The target is a zinc finger DksA/TraR C4-type domain-containing protein from Oceanospirillales.

Target sequence: MKPLTSKQEKQLKTILQSLKAGLQKTLQQTSESAQPVHLDQQAFGRVSRGGALQQQSMAKASEAHIKKRLQMTIKALKRFEADEYGFCPGCDQSIGFPRLEARPETPLCIQCQSKAEQRR

Starting minibinder sequence: SYSVEEYKQIYKDELSKAFKEYKKEIKKSNLPKEELFSKYFKAGLNSYDDAIKKLINNLKGKTEEEGIELFDFIDKEYHKLEKRLYEAIKKKQ

All structures and effects on binding are computed predictions, plausible but not measured.

## Candidate 1: positions 63 and 68

If T to S at position 63 and I to K at position 68 are introduced into the binder, predicted binding stays about the same. The loop residue T63 grazes target S57, whereas S63 has no stable contact. On helix 3, I68 rests against target A61 and A64, and lysine retains only A61. These small losses appear unimportant, and the starting design remains the reference, the best design so far.

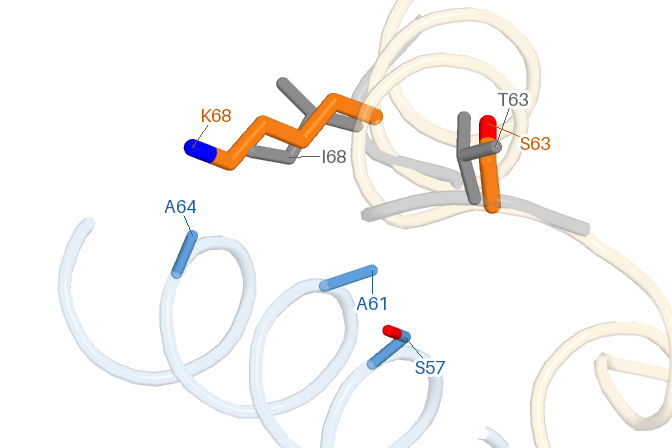
Binder T to S at position 63 and I to K at position 68, with old side chains gray, new ones orange, and target S57, A61 and A64 blue. These views use one predicted model apiece and draw its polar contacts as dashes; the text goes by what most predictions agree on, which may be fewer bonds.

## Candidate 2: positions 34 and 86

When E to Q at position 34 and Y to L at position 86 are applied, binding is expected to weaken. Binder position 34 still meets target P98, and position 86 still meets target I110, so the contacts do not explain the decline. Loss of either the charge or the aromatic ring could be responsible. Neither mutation is kept.

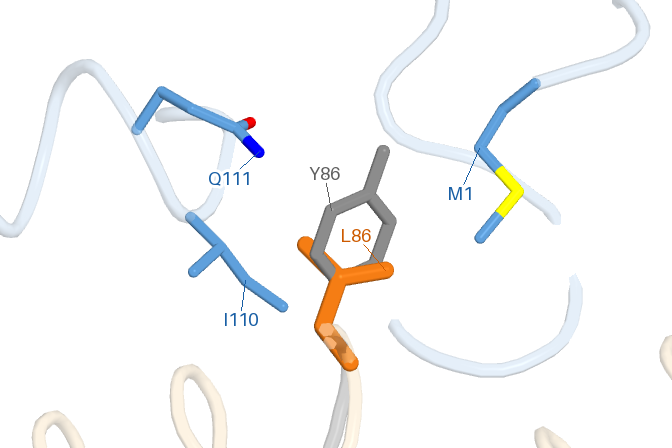
Binder Y to L at position 86, with target M1, I110 and Q111.

## Candidate 3: position 68

Judged against the reference, the variant with I to M at position 68 has a predicted hold that is neither firmer nor looser. Methionine stays against target A64 but leaves A61, suggesting that contact with both alanines is unnecessary. The reference is unchanged.

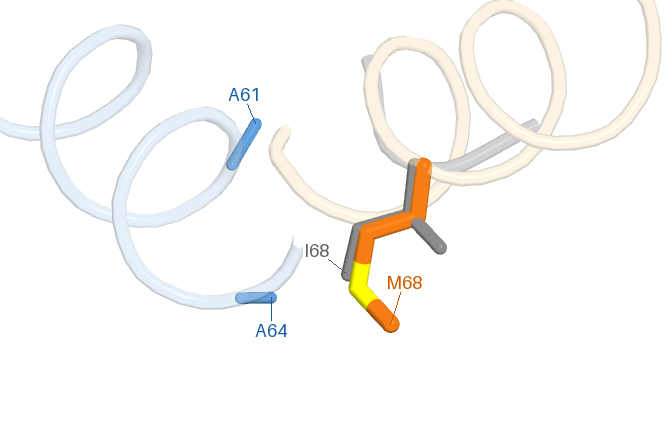
Binder I to M at position 68, with target A61 and A64.

## Candidate 4: positions 75 and 79

If D to E at position 75 and H to Y at position 79 go ahead, the reference is predicted to be outperformed. Both lie on helix 3. Binder D75 forms a salt bridge with target K68, while the longer glutamate pairs with target R103. Y79 lies against target Q113 and E117 as histidine does, but without the hydrogen bond to E117. Nearby, binder Y78 gains contact with target R103, and binder K76 leaves target E117.

Closer engagement of the arginine and a broader ring at position 79 may each help, but their contributions cannot be separated. Both mutations enter the new reference.

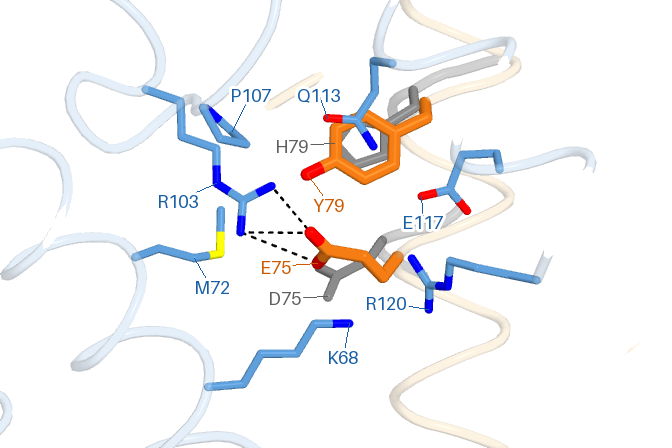
Binder D to E at position 75 and H to Y at position 79, with target K68, R103, Q113 and E117.

## Candidate 5: position 49

D to E at position 49 is modelled as a probably neutral change. D49, on helix 2, has no stable partner in the reference, and glutamate reaches target R69 to form a salt bridge. The cost of desolvating and ordering the side chains may offset that attraction. The mutation is not retained.

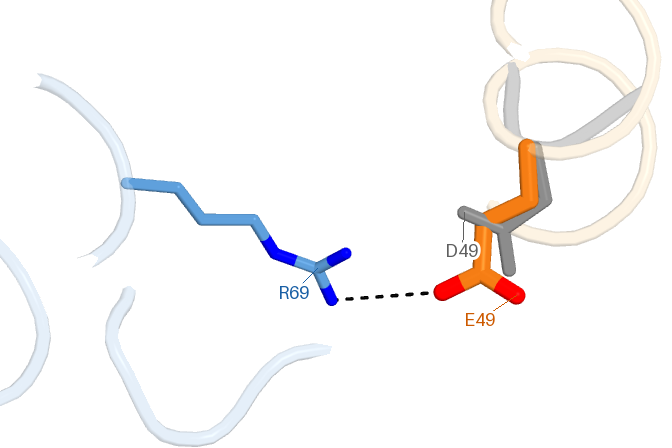
Binder D to E at position 49, with target R69.

## Candidate 6: positions 56 and 72

I to Y at position 56 with D to Q at position 72 is predicted to leave the binder less able to bind. Tyrosine turns a marginal contact with target S62 into a fuller one. However, binder D72 forms salt bridges with target K68 and R120, and neutral glutamine merely brushes R120. Binder K76 also loses its contact with this arginine, along with the accompanying like-charge proximity. The lost salt bridges are a plausible cause, although neither mutation is isolated. Both are discarded.

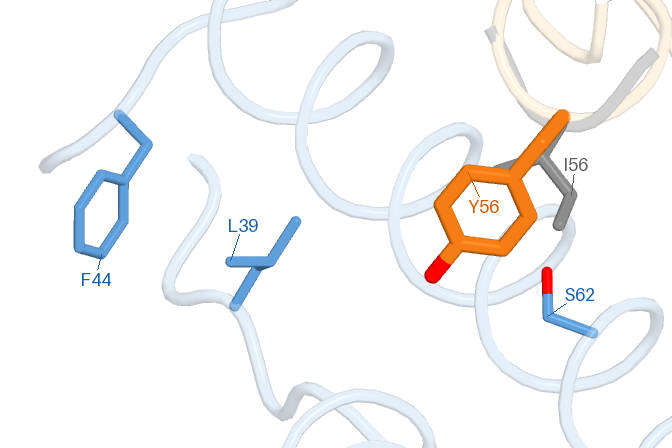
Binder I to Y at position 56, with target L39, F44 and S62.

## Candidate 7: position 79

If Y to D at position 79 is introduced, predicted binding weakens sharply. Aspartate gives up the ring's contact with target Q113 and places a negative charge beside target E117. On helix 2, binder S38 loses its hydrogen bond to target E101, and binder Y48 disengages from target R103. Repulsion and lost surface probably unsettle the wider interface. The reference keeps Y79.

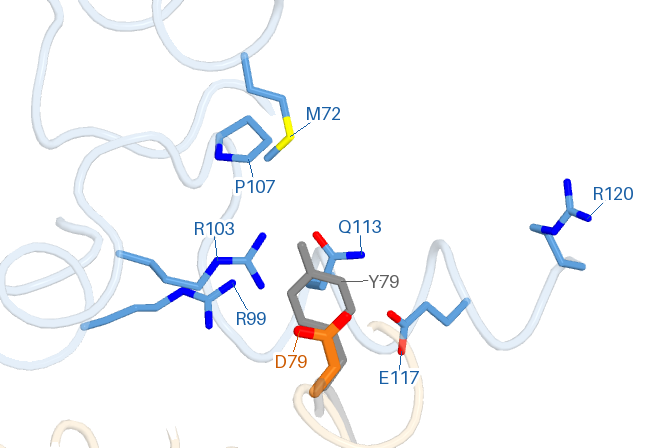
Binder Y to D at position 79, with target R103, Q113 and E117.

## Candidate 8: position 53

When K to E at position 53 is applied, binding is expected to persist essentially unchanged. Neither side chain engages the target consistently, which probably explains why the charge reversal is tolerated. Binder I68 loses contact with target A64 at no evident cost. The reference stands.

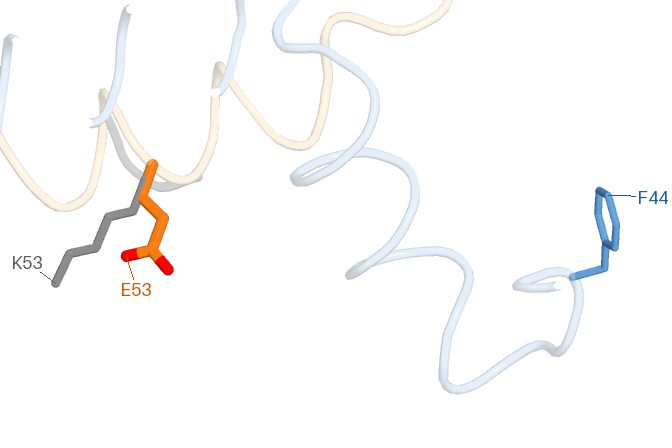
Binder K to E at position 53, with target F44.

## Candidate 9: position 75

Relative to the reference, E to R at position 75 gives a much looser predicted hold. The salt bridge to target R103 disappears, and although the new arginine pairs with target E117, it sits near the positive target residues K68 and R120. The hydrogen bond from binder Y48 to target R103 and the salt bridge from binder D72 to target R120 are also lost. This largely basic patch appears to need an acidic partner, and E75 is kept.

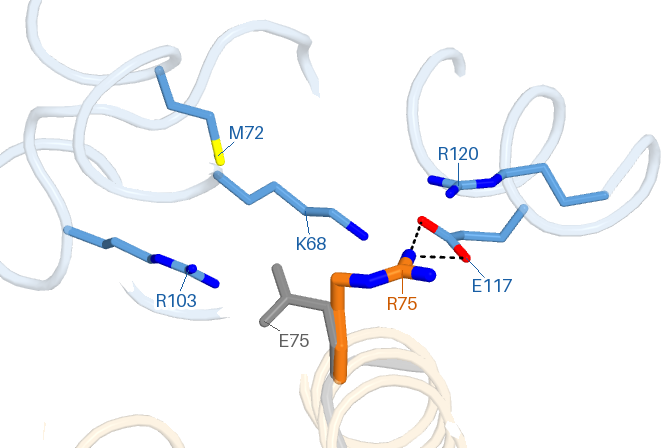
Binder E to R at position 75, with target K68, R103, E117 and R120.

## Candidate 10: positions 41 and 86

If F to Q at position 41 and Y to I at position 86 go ahead, the reference is predicted to be by far the better binder. F41 spans target P98, R99 and I110. Glutamine no longer reaches I110, though binder position 86 still does. Binder S38, Y48 and D72 also lose their polar links to target E101, R103 and R120, respectively. The rings may seat the binder on this mostly nonpolar patch, but their separate roles are unresolved. Neither mutation is kept.

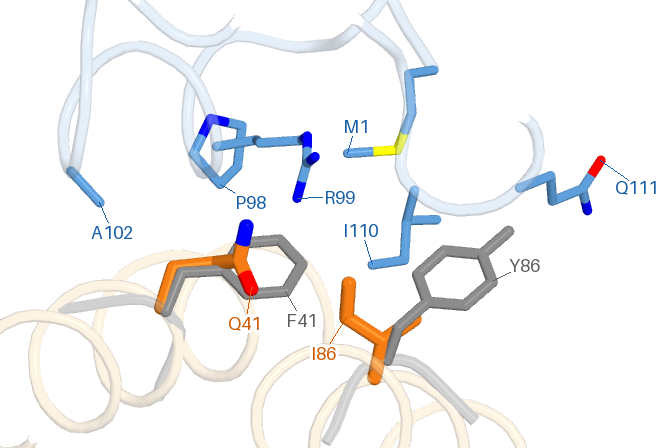
Binder F to Q at position 41 and Y to I at position 86, with target P98, R99 and I110.

## Candidate 11: position 68

I to F at position 68 is probably neutral for computed binding. Phenylalanine covers target A61 and A64 just as isoleucine does, and these small residues seem to offer a larger side chain nothing more. The reference keeps I68.

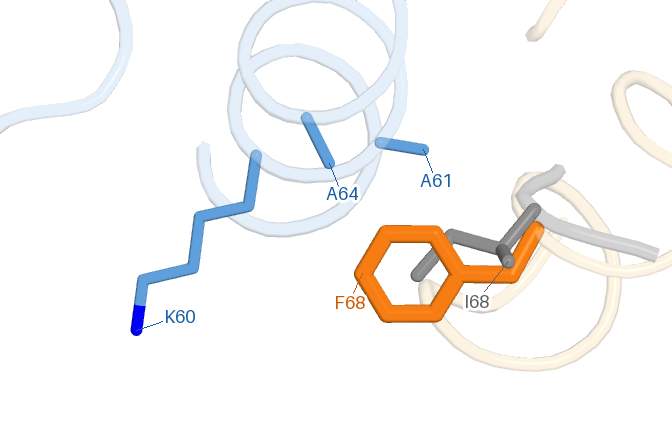
Binder I to F at position 68, with target K60, A61 and A64.

## Candidate 12: position 75

E to Y at position 75 is predicted to leave the binder far less able to bind. Tyrosine lies against target M72 and R103 but cannot form glutamate's salt bridge with the latter. Together with the arginine variant, this suggests that negative charge matters more here than added surface. The mutation is discarded.

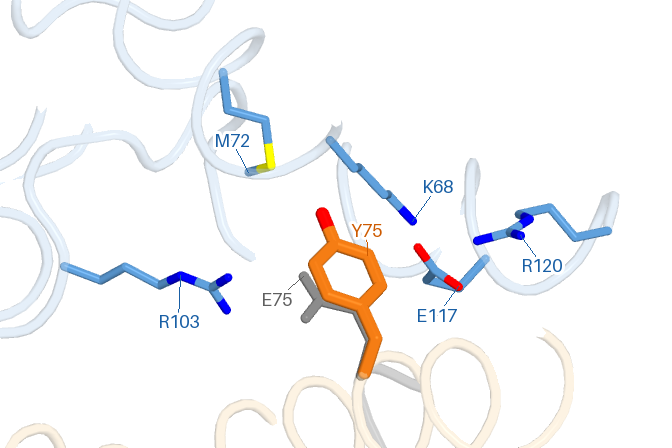
Binder E to Y at position 75, with target K68, M72 and R103.

## Candidate 13: positions 34 and 68

If E to S at position 34 and I to F at position 68 are introduced, modelled binding stays about the same. In the reference, binder E34 forms a salt bridge with target K2 and rests on target P98, whereas serine only skims P98. F68 preserves the contacts with target A61 and A64, and binder K62 gains one with target M58. Since F68 alone is neutral, the salt bridge appears dispensable. The reference is unchanged.

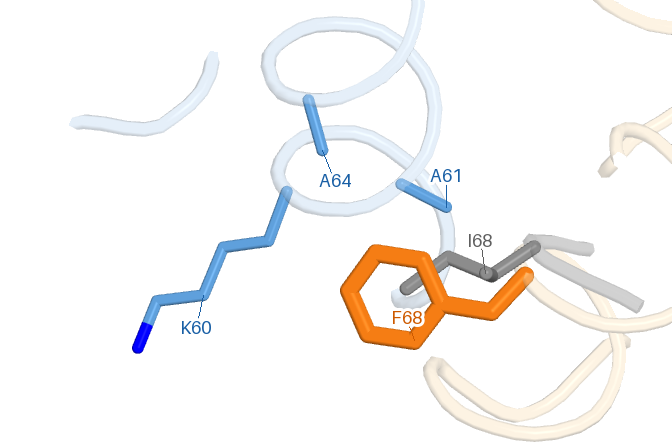
Binder I to F at position 68, with target K60, A61 and A64.

## Candidate 14: positions 52 and 57

When I to K at position 52 and N to Q at position 57 are applied, binding is expected to hold roughly steady. K52 keeps isoleucine's contact with target H65 and adds a hydrogen bond to it, but approaches the like charge of target R69. Position 57 has no stable contact in either form.

Binder E75 gains salt bridges with target K68 and R120, and binder Y79 gains a hydrogen bond to target R103 as binder Y48 leaves it. Gains and losses may cancel, and neither mutation is retained.

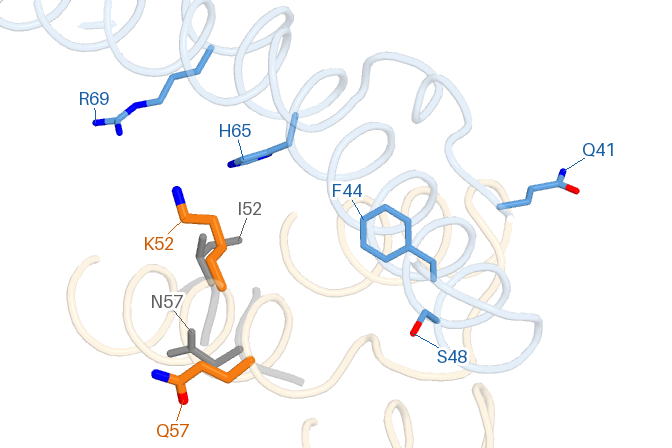
Binder I to K at position 52 and N to Q at position 57, with target F44, H65 and R69.

## Candidate 15: position 64

Judged against the reference, E to V at position 64 neither tightens nor loosens the predicted hold. Both side chains touch target S57 and K60. Glutamate forms no salt bridge with that lysine, so its charge probably contributes little. The reference keeps E64.

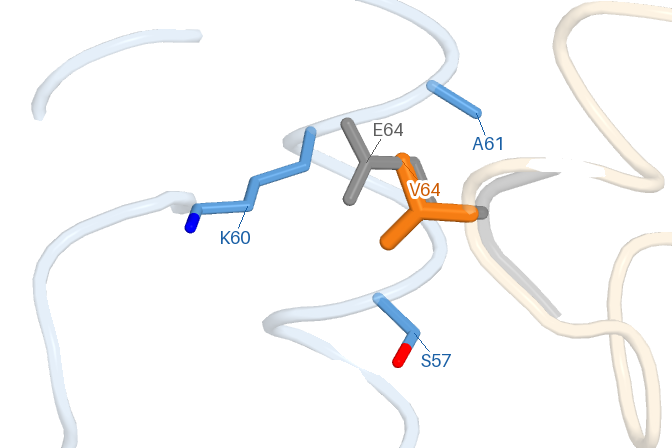
Binder E to V at position 64, with target S57, K60 and A61.

## Candidate 16: position 68

If I to V at position 68 goes ahead, the reference is matched in predicted binding. The shorter valine retains target A61 and loses A64. As with lysine, methionine and phenylalanine, the result points to a permissive site, and I68 stays.

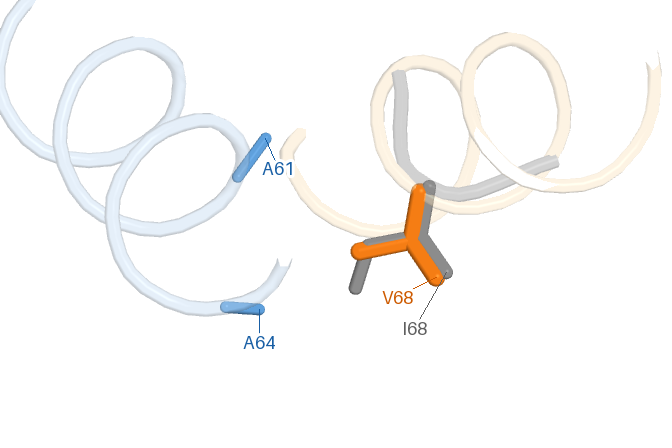
Binder I to V at position 68, with target A61 and A64.

## Candidate 17: position 45

L to M at position 45 is predicted to give a better binder. On helix 2, both side chains lie against target A102 and R103, so the contacts alone do not explain the gain. Flexible, unbranched methionine may fit more closely over the alanine and the aliphatic part of the arginine. The mutation is carried forward.

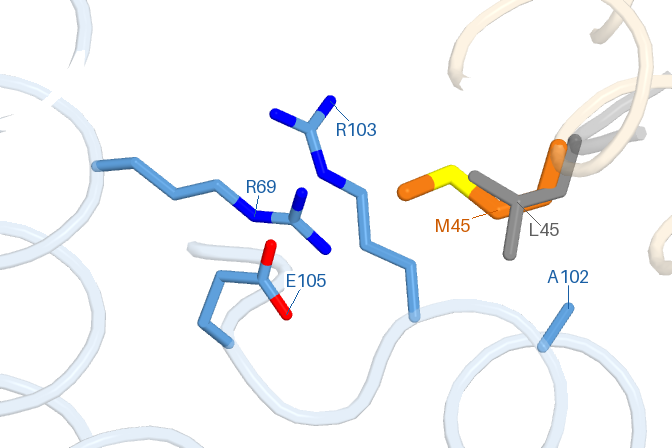
Binder L to M at position 45, with target R69, A102, R103 and E105.

## Final design

The best design overall combines L to M at position 45, D to E at position 75 and H to Y at position 79. It is predicted to bind far better than the starting design, and its interface is modelled with confidence.

Final sequence: SYSVEEYKQIYKDELSKAFKEYKKEIKKSNLPKEELFSKYFKAGMNSYDDAIKKLINNLKGKTEEEGIELFDFIEKEYYKLEKRLYEAIKKKQ

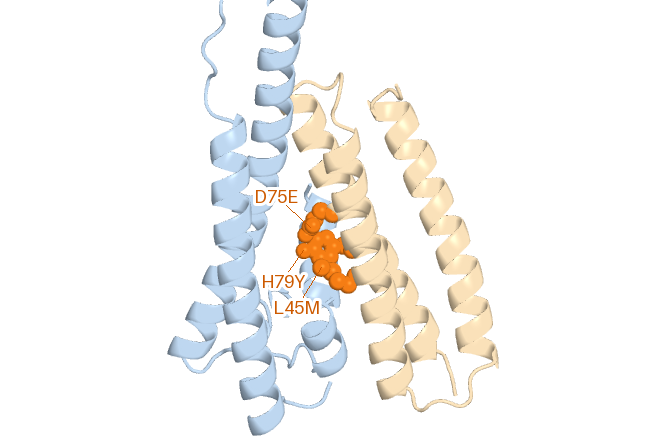
The final complex, with the target pale blue, the binder pale orange, and the mutated binder side chains M45, E75 and Y79 as orange spheres.

## What the predictions favor

The predictions favor acidic binder residues facing the target's basic patch, with E75 paired to target R103 and, on less direct evidence, D72 paired to target K68 and R120. Binder M45, Y48 and Y78 also surround target R103, and methionine is preferred to leucine at position 45. Beside target Q113 and E117, tyrosine suits binder position 79.

The nonpolar patch around target P98 and I110 appears to want aromatic residues, supplied by binder F37, F41 and Y86, although F37 is untested and the others change only in paired mutations. Polar links from binder S38, E82 and K83 to target E101, R99 and S114, respectively, border this patch and are likewise untested.

Binder position 68 accepts varied side chains, and the mutations tried at positions 49, 52, 53, 57, 63 and 64 bring no predicted gain, even where they add a salt bridge or hydrogen bond. The predictions argue most strongly against arginine or tyrosine at position 75, aspartate at position 79, and removing the rings at positions 41 and 86 together.